# Editing a minibinder against a four-helix bundle protein

The target is a four-helix bundle protein from Croceivirga radicis, or possibly one domain of it. The site is a mostly helical surface that mixes hydrophobic and charged side chains, and the binder is a 74-residue miniprotein.

Target sequence: MSSQAYSNLPVYQKSLALKDLSAAVAHYFAKDYSNYKLSRTASLRDVIANSLITDTSLIIASIENASNATCSASRARNASQINIIIRNLLSYCNGLEKDGVKEREYLNLLRFELKAFRKSFKVWRKSILK

Starting binder: PTLEEVERAMTELLDNSDDPIERTMLKAVLRAIDNFRNSDDDEDEDLSEEEKEEKLVKKLMPYVRLLAKKQANR

Co-folded model of the target and the binder:
């Protein structure tokens, strides 16, 4: 099973890139503020950091599950889950900005990556929900 | 600077980076450049290719400066 049919899909490749970048952002901002005086804001950053990691992992799992699914209802559920997660990822970026992170450039990189993922997701969604 | 010059600078920084977080950020910048070249995005159809490239370079320069500064400090 080393060569999965979905591994060559653009949406899958972009989901891996999105996960990698999301994890880097999560680790950077949680680590960057571990020495910060405002421990309450560090708690929010820890929650968002964990959510970035878990939600992008769930995107990948949802693509895999939809790709292996035999019925359209299962494919639709996985596509709907990905759509919700995309919205959540944007909210996490906004939440970090409201919390006053310094390197906002890294959040804009994540938004760029998410935009690229969303484009490929829309194409892929149409193909699996025919 | 041109988009090609930015791409070369980011590639050099990536080759010299041992920090996994920095490496991931640098790869994301390079992917943004690659996405621009492989996709005629749409929202700026009124602009020439040179104008679109210049706009992208302007958006990328803050990332370039930030990443270069952090690497130089280490």
């Amino acid at each position: 099973m080393s060569s999965q049919a979905y591994s060559n899909l653009p949406v899958y490749q972009k989901s891996l890139a999105l996960k990698d970048l999301s994890a880097a952002v999560a680790h950077y901002f949680a680590k960057d503020y571990s020495n910060y005086k405002l421990s309450r804001t560090a708690s929010l950053r820890d929650v968002i950091a964990n959510s970035l990691i878990t939600d992008t992992s769930l995107i990948i799992a949802s693509i895999e599950n939809a790709s292996n699914a035999t019925c359209s209802a299962s494919r639709a559920r996985n596509a709907s889950q990905i759509n919700i997660i995309i919205r959540n990822l944007l909210s996490y970026c906004n939440g970090l900005e409201k919390d006053g992170v310094k390197e906002r450039e890294y959040l804009n990189l994540l938004r760029f990556e998410l935009k690229a993922f969303r484009k490929s997701f829309k194409v892929w969604r149409k193909s699996i929900l025919k | 600077p041109t988009l090609e010059e930015v791409e070369r600078a980011m590639t050099e920084l990536l080759d010299n980076s041992d920090d996994p977080i920095e490496r991931t950020m640098l790869k994301a910048v390079l992917r943004a450049i690659d996405n621009f070249r492989n996709s005629d995005d749409d929202e700026d159809e009124d602009l020439s290719e040179e104008e679109k490239e210049e706009k992208l370079v302007k958006k990328l320069m803050p990332y370039v400066r930030l990443l270069a500064k952090k690497q130089a400090n280490r």

The binder's helix 2 lies against target Leu21, Ala24 and Leu109, while its helix 3 meets the stretch around target Glu105 and Tyr106. An acidic loop joins these two binder helices.

All structures and outcomes here are computed, with no experiment to confirm them. Each trial edits the baseline, meaning the best design so far, and is compared with it.

## Trial 1: Arg31Ser/Leu67Ile

The Arg31Ser/Leu67Ile variant is predicted to bind far less tightly than the baseline, and is set aside. In the starting design, Arg31 on helix 2 rests against target Ala17 and forms a salt bridge with target Glu113, while Leu67 on helix 3 contacts target Tyr106. Serine is too short and uncharged to keep that bridge, and isoleucine branches closer to the backbone than leucine. The variant cannot be placed reliably on the target, and either edit could be responsible.

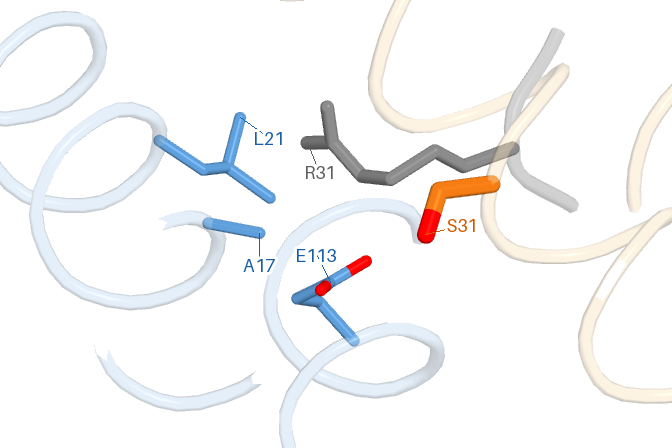
Arg31Ser beside target Ala17, Leu21 and Glu113, with the old side chain in gray, the new one in orange and target residues in blue. These views use one predicted model apiece and draw its polar contacts as dashes; the text counts only contacts that most of the models share.

## Trial 2: Asp40Glu

In terms of predicted binding, Asp40Glu is neither a gain nor a loss. Glutamate keeps this loop residue's negative charge and adds a little reach, but neither side chain makes lasting contact with the target here. The baseline stays.

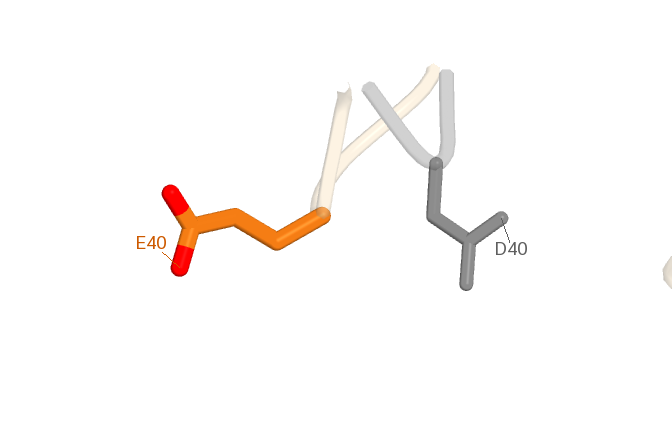
Asp40Glu, with no target residue close enough to draw.

## Trial 3: Arg31Ser/Leu66Ala

For Arg31Ser/Leu66Ala, computed binding deteriorates sharply, and the pair is dropped. The Arg31 bridge to target Glu113 is removed again, this time along with most of the Leu66 side chain, which lies on helix 3 against target Glu103, Glu105 and Tyr106. No trustworthy bound arrangement emerges. Suspicion falls on Arg31Ser, common to both large losses, but it is never tested alone.

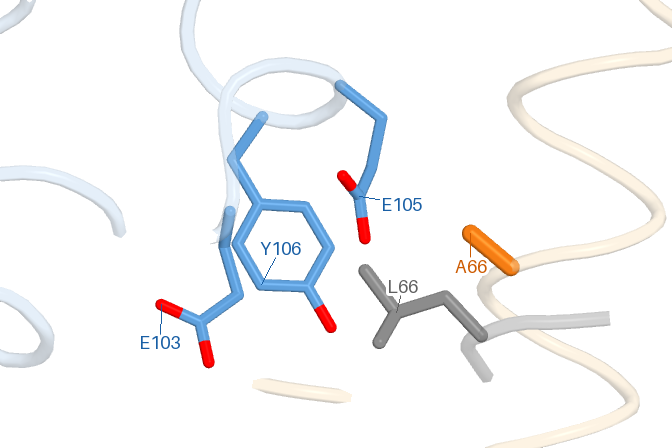
Leu66Ala beside target Glu103, Glu105 and Tyr106.

## Trial 4: Ala32Val

With Ala32Val, the binder is predicted to grip the target better. Alanine at this helix 2 position has no consistent partner on the target, whereas valine reaches target Phe112. Its extra methyl groups probably fill spare room beside the aromatic ring and bury more hydrophobic surface. Val32 joins the baseline.

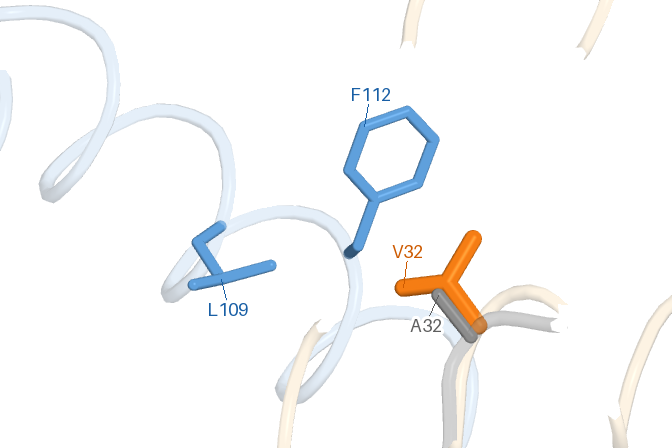
Ala32Val beside target Leu109 and Phe112.

## Trial 5: Ile21Leu

The Ile21Leu variant is expected to bind less tightly than the baseline. On helix 2, Ile21 sits against target His27 and Tyr28. Leucine keeps Tyr28 but trades His27 for target Ala24, and over on helix 3, binder Leu66 loses touch with target Glu103 and Glu105. Since the two side chains are the same size, the likely issue is shape: moving the branch point may change how the binder settles. Ile21 stays.

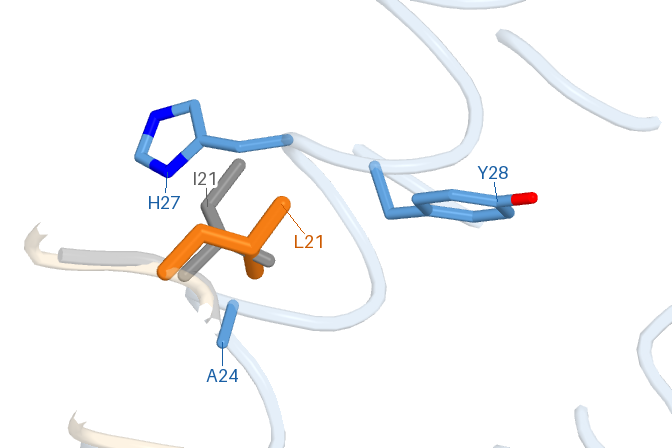
Ile21Leu beside target Ala24, His27 and Tyr28.

## Trial 6: Ser39Gly/Asp40Glu

For modelled binding, Ser39Gly/Asp40Glu is an improvement over the baseline. In the loop, Ser39 only grazes target Lys119, and glycine gives up that contact. Position 40, previously unengaged, now forms a salt bridge with target Lys14 and a backbone hydrogen bond with Lys119. Binder Asp42 also gains a salt bridge with Lys119.

Asp40Glu alone made no difference on an earlier baseline, so glycine's flexibility may be letting the loop settle closer to the target. Ser39Gly has no trial of its own, however, and the gain belongs to the pair. Both edits are carried forward.

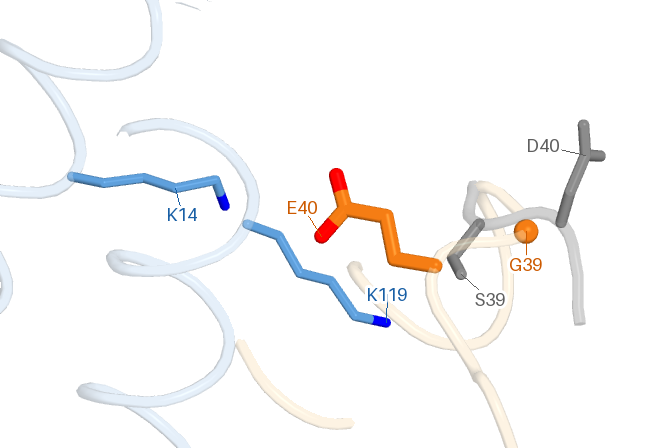
Ser39Gly/Asp40Glu near target Lys14 and Lys119, with the old binder laid onto the new pose.

## Trial 7: Thr24Val

With Thr24Val, predicted binding holds steady. Valine is close to threonine in shape, with a methyl replacing the hydroxyl. At this helix 2 position it keeps the contacts with target Leu21 and Ala24 but loses target Asp20. Elsewhere, binder Lys59 meets target Phe112 and binder Tyr63 meets target Asn108, while the Asp42 bridge to target Lys119 disappears. The hydroxyl seems dispensable, but with nothing gained overall, Thr24 remains.

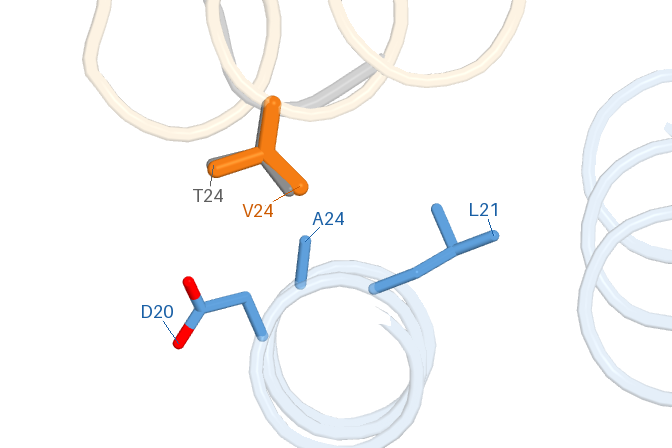
Thr24Val beside target Asp20, Leu21 and Ala24.

## Trial 8: Tyr63Ser

With Tyr63Ser, the binder is predicted to grip the target far better. The tyrosine on helix 3 lies against target Glu105, Leu109 and Phe112. The much smaller serine still touches Leu109 and makes a hydrogen bond to the backbone of Glu105. Meanwhile, binder Leu56, Lys59 and Leu60 all come into contact with Phe112, and binder Thr24 slips away from target Asp20.

A plausible reading is that the bulky ring was propping helix 3 away from the target, and removing it lets the neighbouring residues close around Phe112. A side chain can touch plenty of the target and still be in the way. Ser63 enters the baseline.

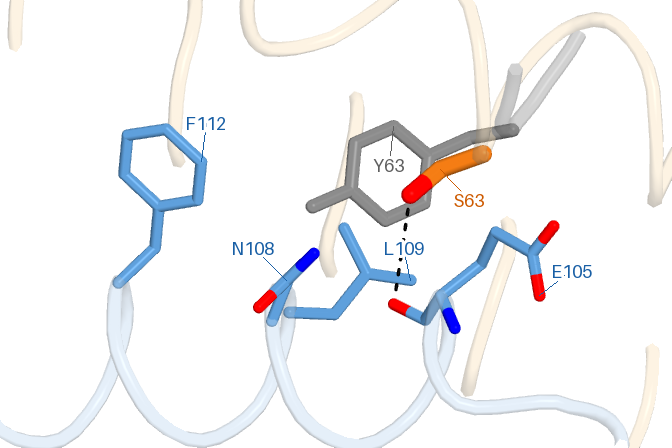
Tyr63Ser beside target Glu105, Asn108, Leu109 and Phe112.

## Trial 9: Pro62Glu

The Pro62Glu variant is computed to bind less tightly than the baseline. Pro62, on helix 3, just brushes target Glu105, and glutamate makes only glancing contact with Glu105 and target Asn108. These contacts explain little, though placing a negative charge near Glu105 could cause repulsion. The edit is not kept.

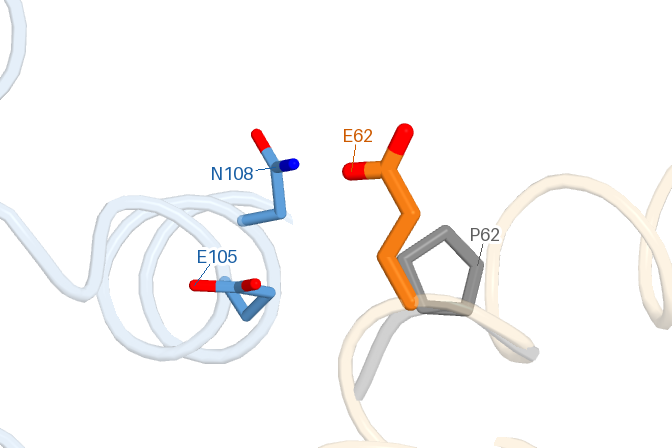
Pro62Glu beside target Glu105 and Asn108.

## Trial 10: Asp42Asn

As far as predicted binding goes, Asp42Asn is neither a gain nor a loss. In the baseline loop, Asp42 forms salt bridges with target Lys115 and Lys119. Neutral asparagine loses them and only skims Lys119. Ion pairs exposed to water often contribute little, which may be the case here. The baseline keeps Asp42.

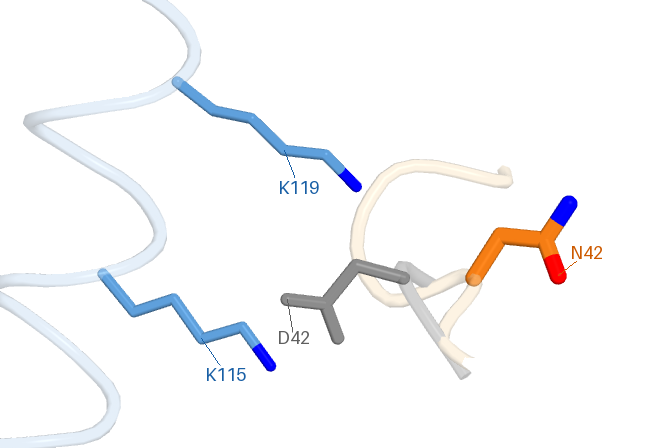
Asp42Asn beside target Lys115 and Lys119.

## Trial 11: Ala28Leu/Leu56Tyr

For Ala28Leu/Leu56Tyr, modelled binding deteriorates badly, and neither edit is kept. Ala28 on helix 2 is tucked against target Leu21 and Leu109, and Leu56 on helix 3 contacts target Phe112. Both edits add bulk where the surfaces already meet, so crowding is a reasonable guess. The predicted complex is too uncertain to show new contacts, and the blame cannot be divided.

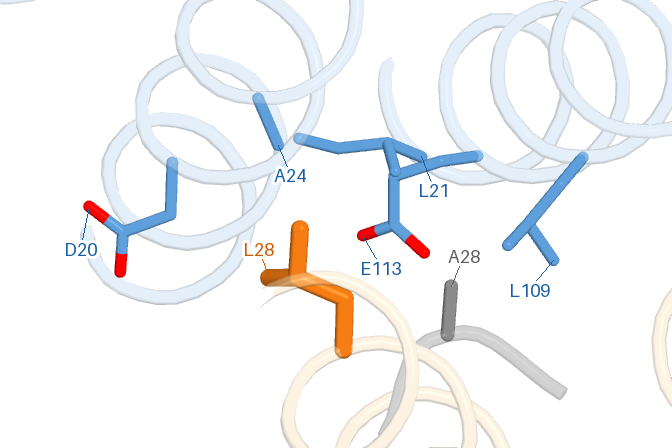
Ala28Leu beside target Asp20, Leu21, Ala24, Leu109 and Glu113.

## Trial 12: Glu40Arg

With Glu40Arg, the binder is expected to grip the target about the same. Reversing the charge removes this loop residue's salt bridge with target Lys14 and its backbone hydrogen bond with target Lys119, leaving only a faint touch on Lys119. Those contacts therefore look optional, and the earlier loop gain may owe more to conformation than to charge. Glu40 stays.

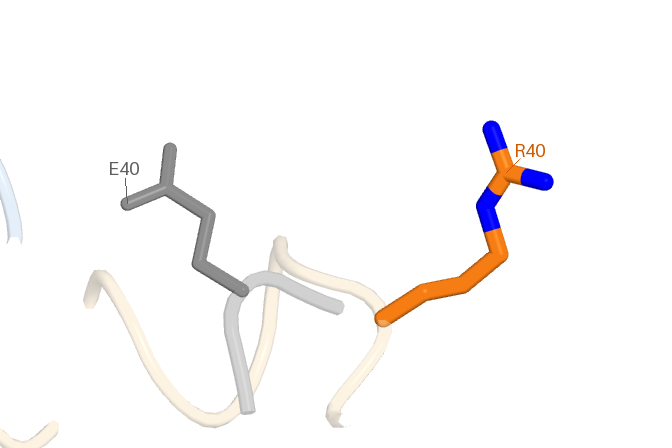
Glu40Arg, with the old binder laid onto the new pose and no target residue close enough to draw.

## Trial 13: Ile21Val/Asp42Asn

The Ile21Val/Asp42Asn variant is predicted to bind about as tightly as the baseline, which stays in place. Val21 keeps target Tyr28 and loses target His27, while Asn42 again gives up the bridges to target Lys115 and Lys119. Since leucine and valine both lose His27, that contact is unlikely to explain the setback with leucine. Position 21 may instead prefer a side chain that branches next to the backbone, as isoleucine and valine do.

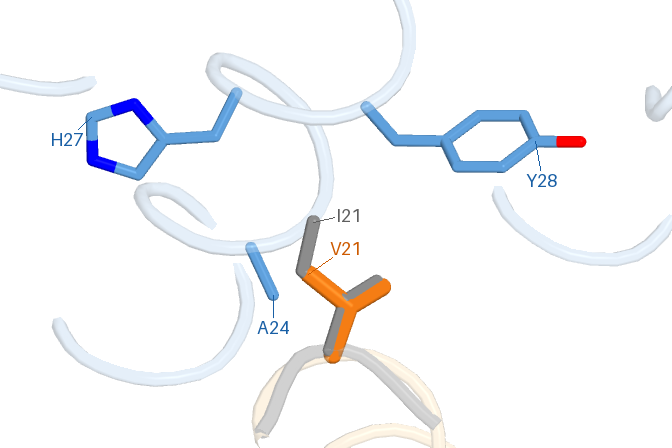
Ile21Val beside target Ala24, His27 and Tyr28.

## Trial 14: Leu66Arg

In terms of computed binding, Leu66Arg is a step backward. Arginine keeps leucine's contacts with target Glu103, Glu105 and Tyr106, and adds salt bridges to both glutamates. However, binder Lys70 loses its hydrogen bond to target Tyr28 and its close fit against Glu103, and binder Leu60 leaves target Phe112. The longer side chain seems to unsettle helix 3 by more than the charge pairing repays. Leu66 remains.

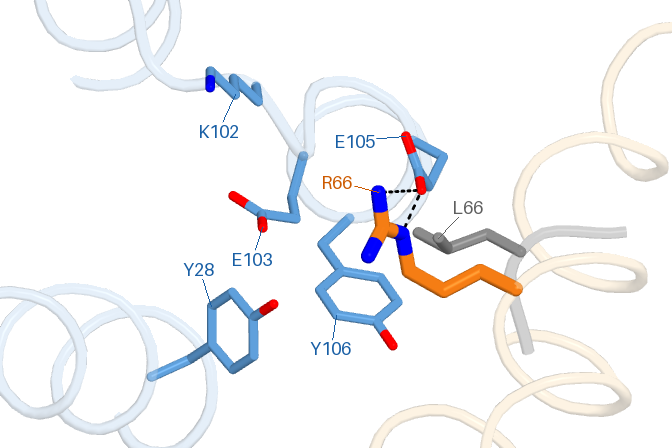
Leu66Arg beside target Tyr28, Lys102, Glu103, Glu105 and Tyr106.

## Trial 15: Asp42Glu

With Asp42Glu, predicted binding holds steady. Glutamate retains the charge, yet it loses aspartate's bridges to target Lys115 and Lys119 and finds no other stable partner. This is further evidence that these loop bridges add little. The baseline is unchanged.

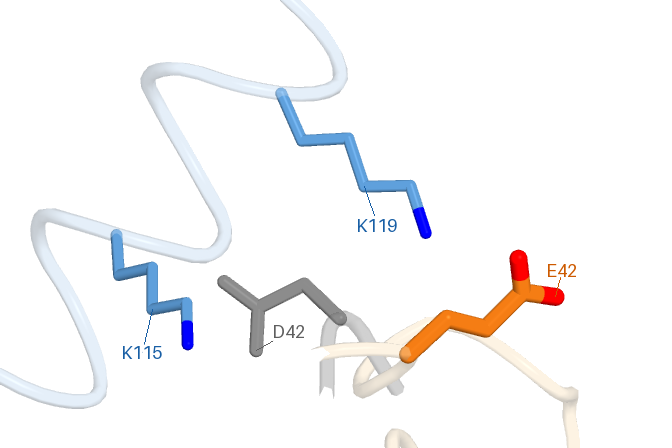
Asp42Glu beside target Lys115 and Lys119.

## Trial 16: Asp41Ala/Leu66Phe

With Asp41Ala/Leu66Phe, the binder is predicted to grip the target worse, and the pair is discarded. In the loop, Asp41's light contact with target Lys119 becomes a backbone hydrogen bond from Ala41. Phe66 meets the same target residues as leucine: Glu103, Glu105 and Tyr106. Yet binder Lys70 loses its contact and salt bridge with Glu103, and binder Ala28 parts from target Leu109. As with arginine, a larger residue at 66 may be displacing its neighbours, although Asp41Ala could also contribute.

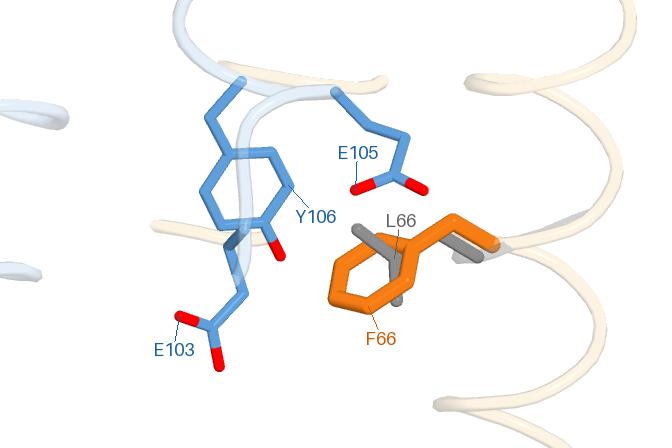
Leu66Phe beside target Glu103, Glu105 and Tyr106.

## Trial 17: Pro62Lys

The Pro62Lys variant is expected to bind about as tightly as the baseline. Like proline, lysine merely grazes target Glu105, and no salt bridge forms. Proline is apparently replaceable here, which fits the idea that glutamate's trouble was its negative charge. Pro62 stays.

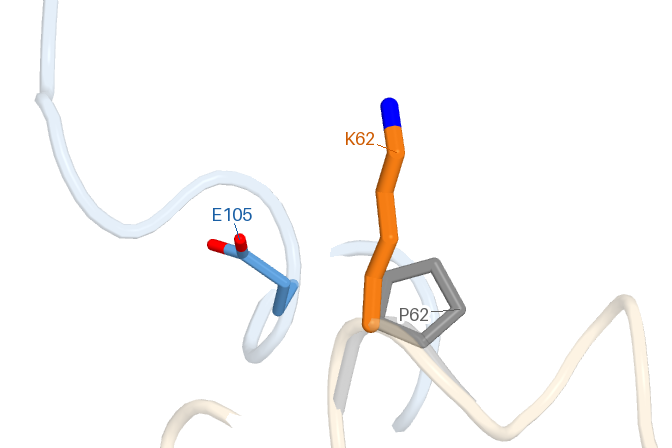
Pro62Lys beside target Glu105.

## What this target wants from a binder

The best design carries Ala32Val/Ser39Gly/Asp40Glu/Tyr63Ser. It is predicted to bind far better than the starting binder, and its interface is modelled with confidence.

Final binder: PTLEEVERAMTELLDNSDDPIERTMLKAVLRVIDNFRNGEDDEDEDLSEEEKEEKLVKKLMPSVRLLAKKQANR

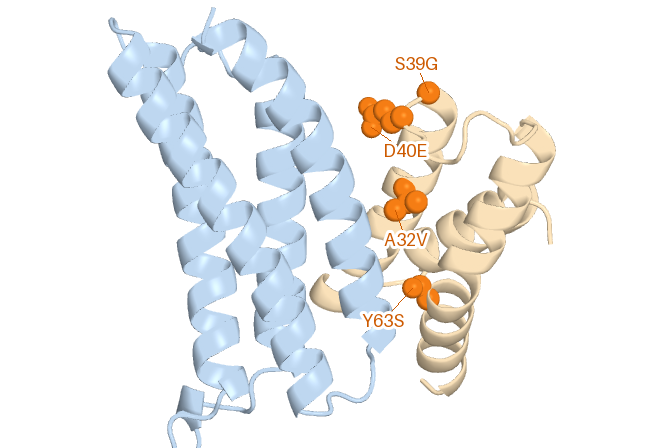
The final complex, with the target in pale blue, the binder in pale orange and the side chains that differ from the start as orange spheres.

The predictions favor a close hydrophobic fit. On binder helix 2, Thr24, Met25, Ala28 and Val29 cover the patch around target Leu21, Ala24 and Leu109, while isoleucine or valine at 21 meets target Tyr28. Target Phe112 is the clearest opportunity: valine at binder position 32 reaches it, and a small serine at 63 appears to let Leu56, Lys59 and Leu60 gather around it.

Farther along binder helix 3, the predictions favor leucine at 66, beside target Tyr106, with Leu67 alongside and Lys70 free to reach target Tyr28 and Glu103. Binder Arg31, paired with target Glu113, is prudent to keep, though it was only replaced in double edits. The binder's loop does better with Gly39 and Glu40 together, but its individual salt bridges seem expendable.

The predictions argue against tyrosine at binder position 63, leucine at 21, glutamate at 62, larger side chains at 66, and enlarging 28 and 56 together. Against this target, they favor side chains sized to let both helices sit close, even over ones that offer extra salt bridges.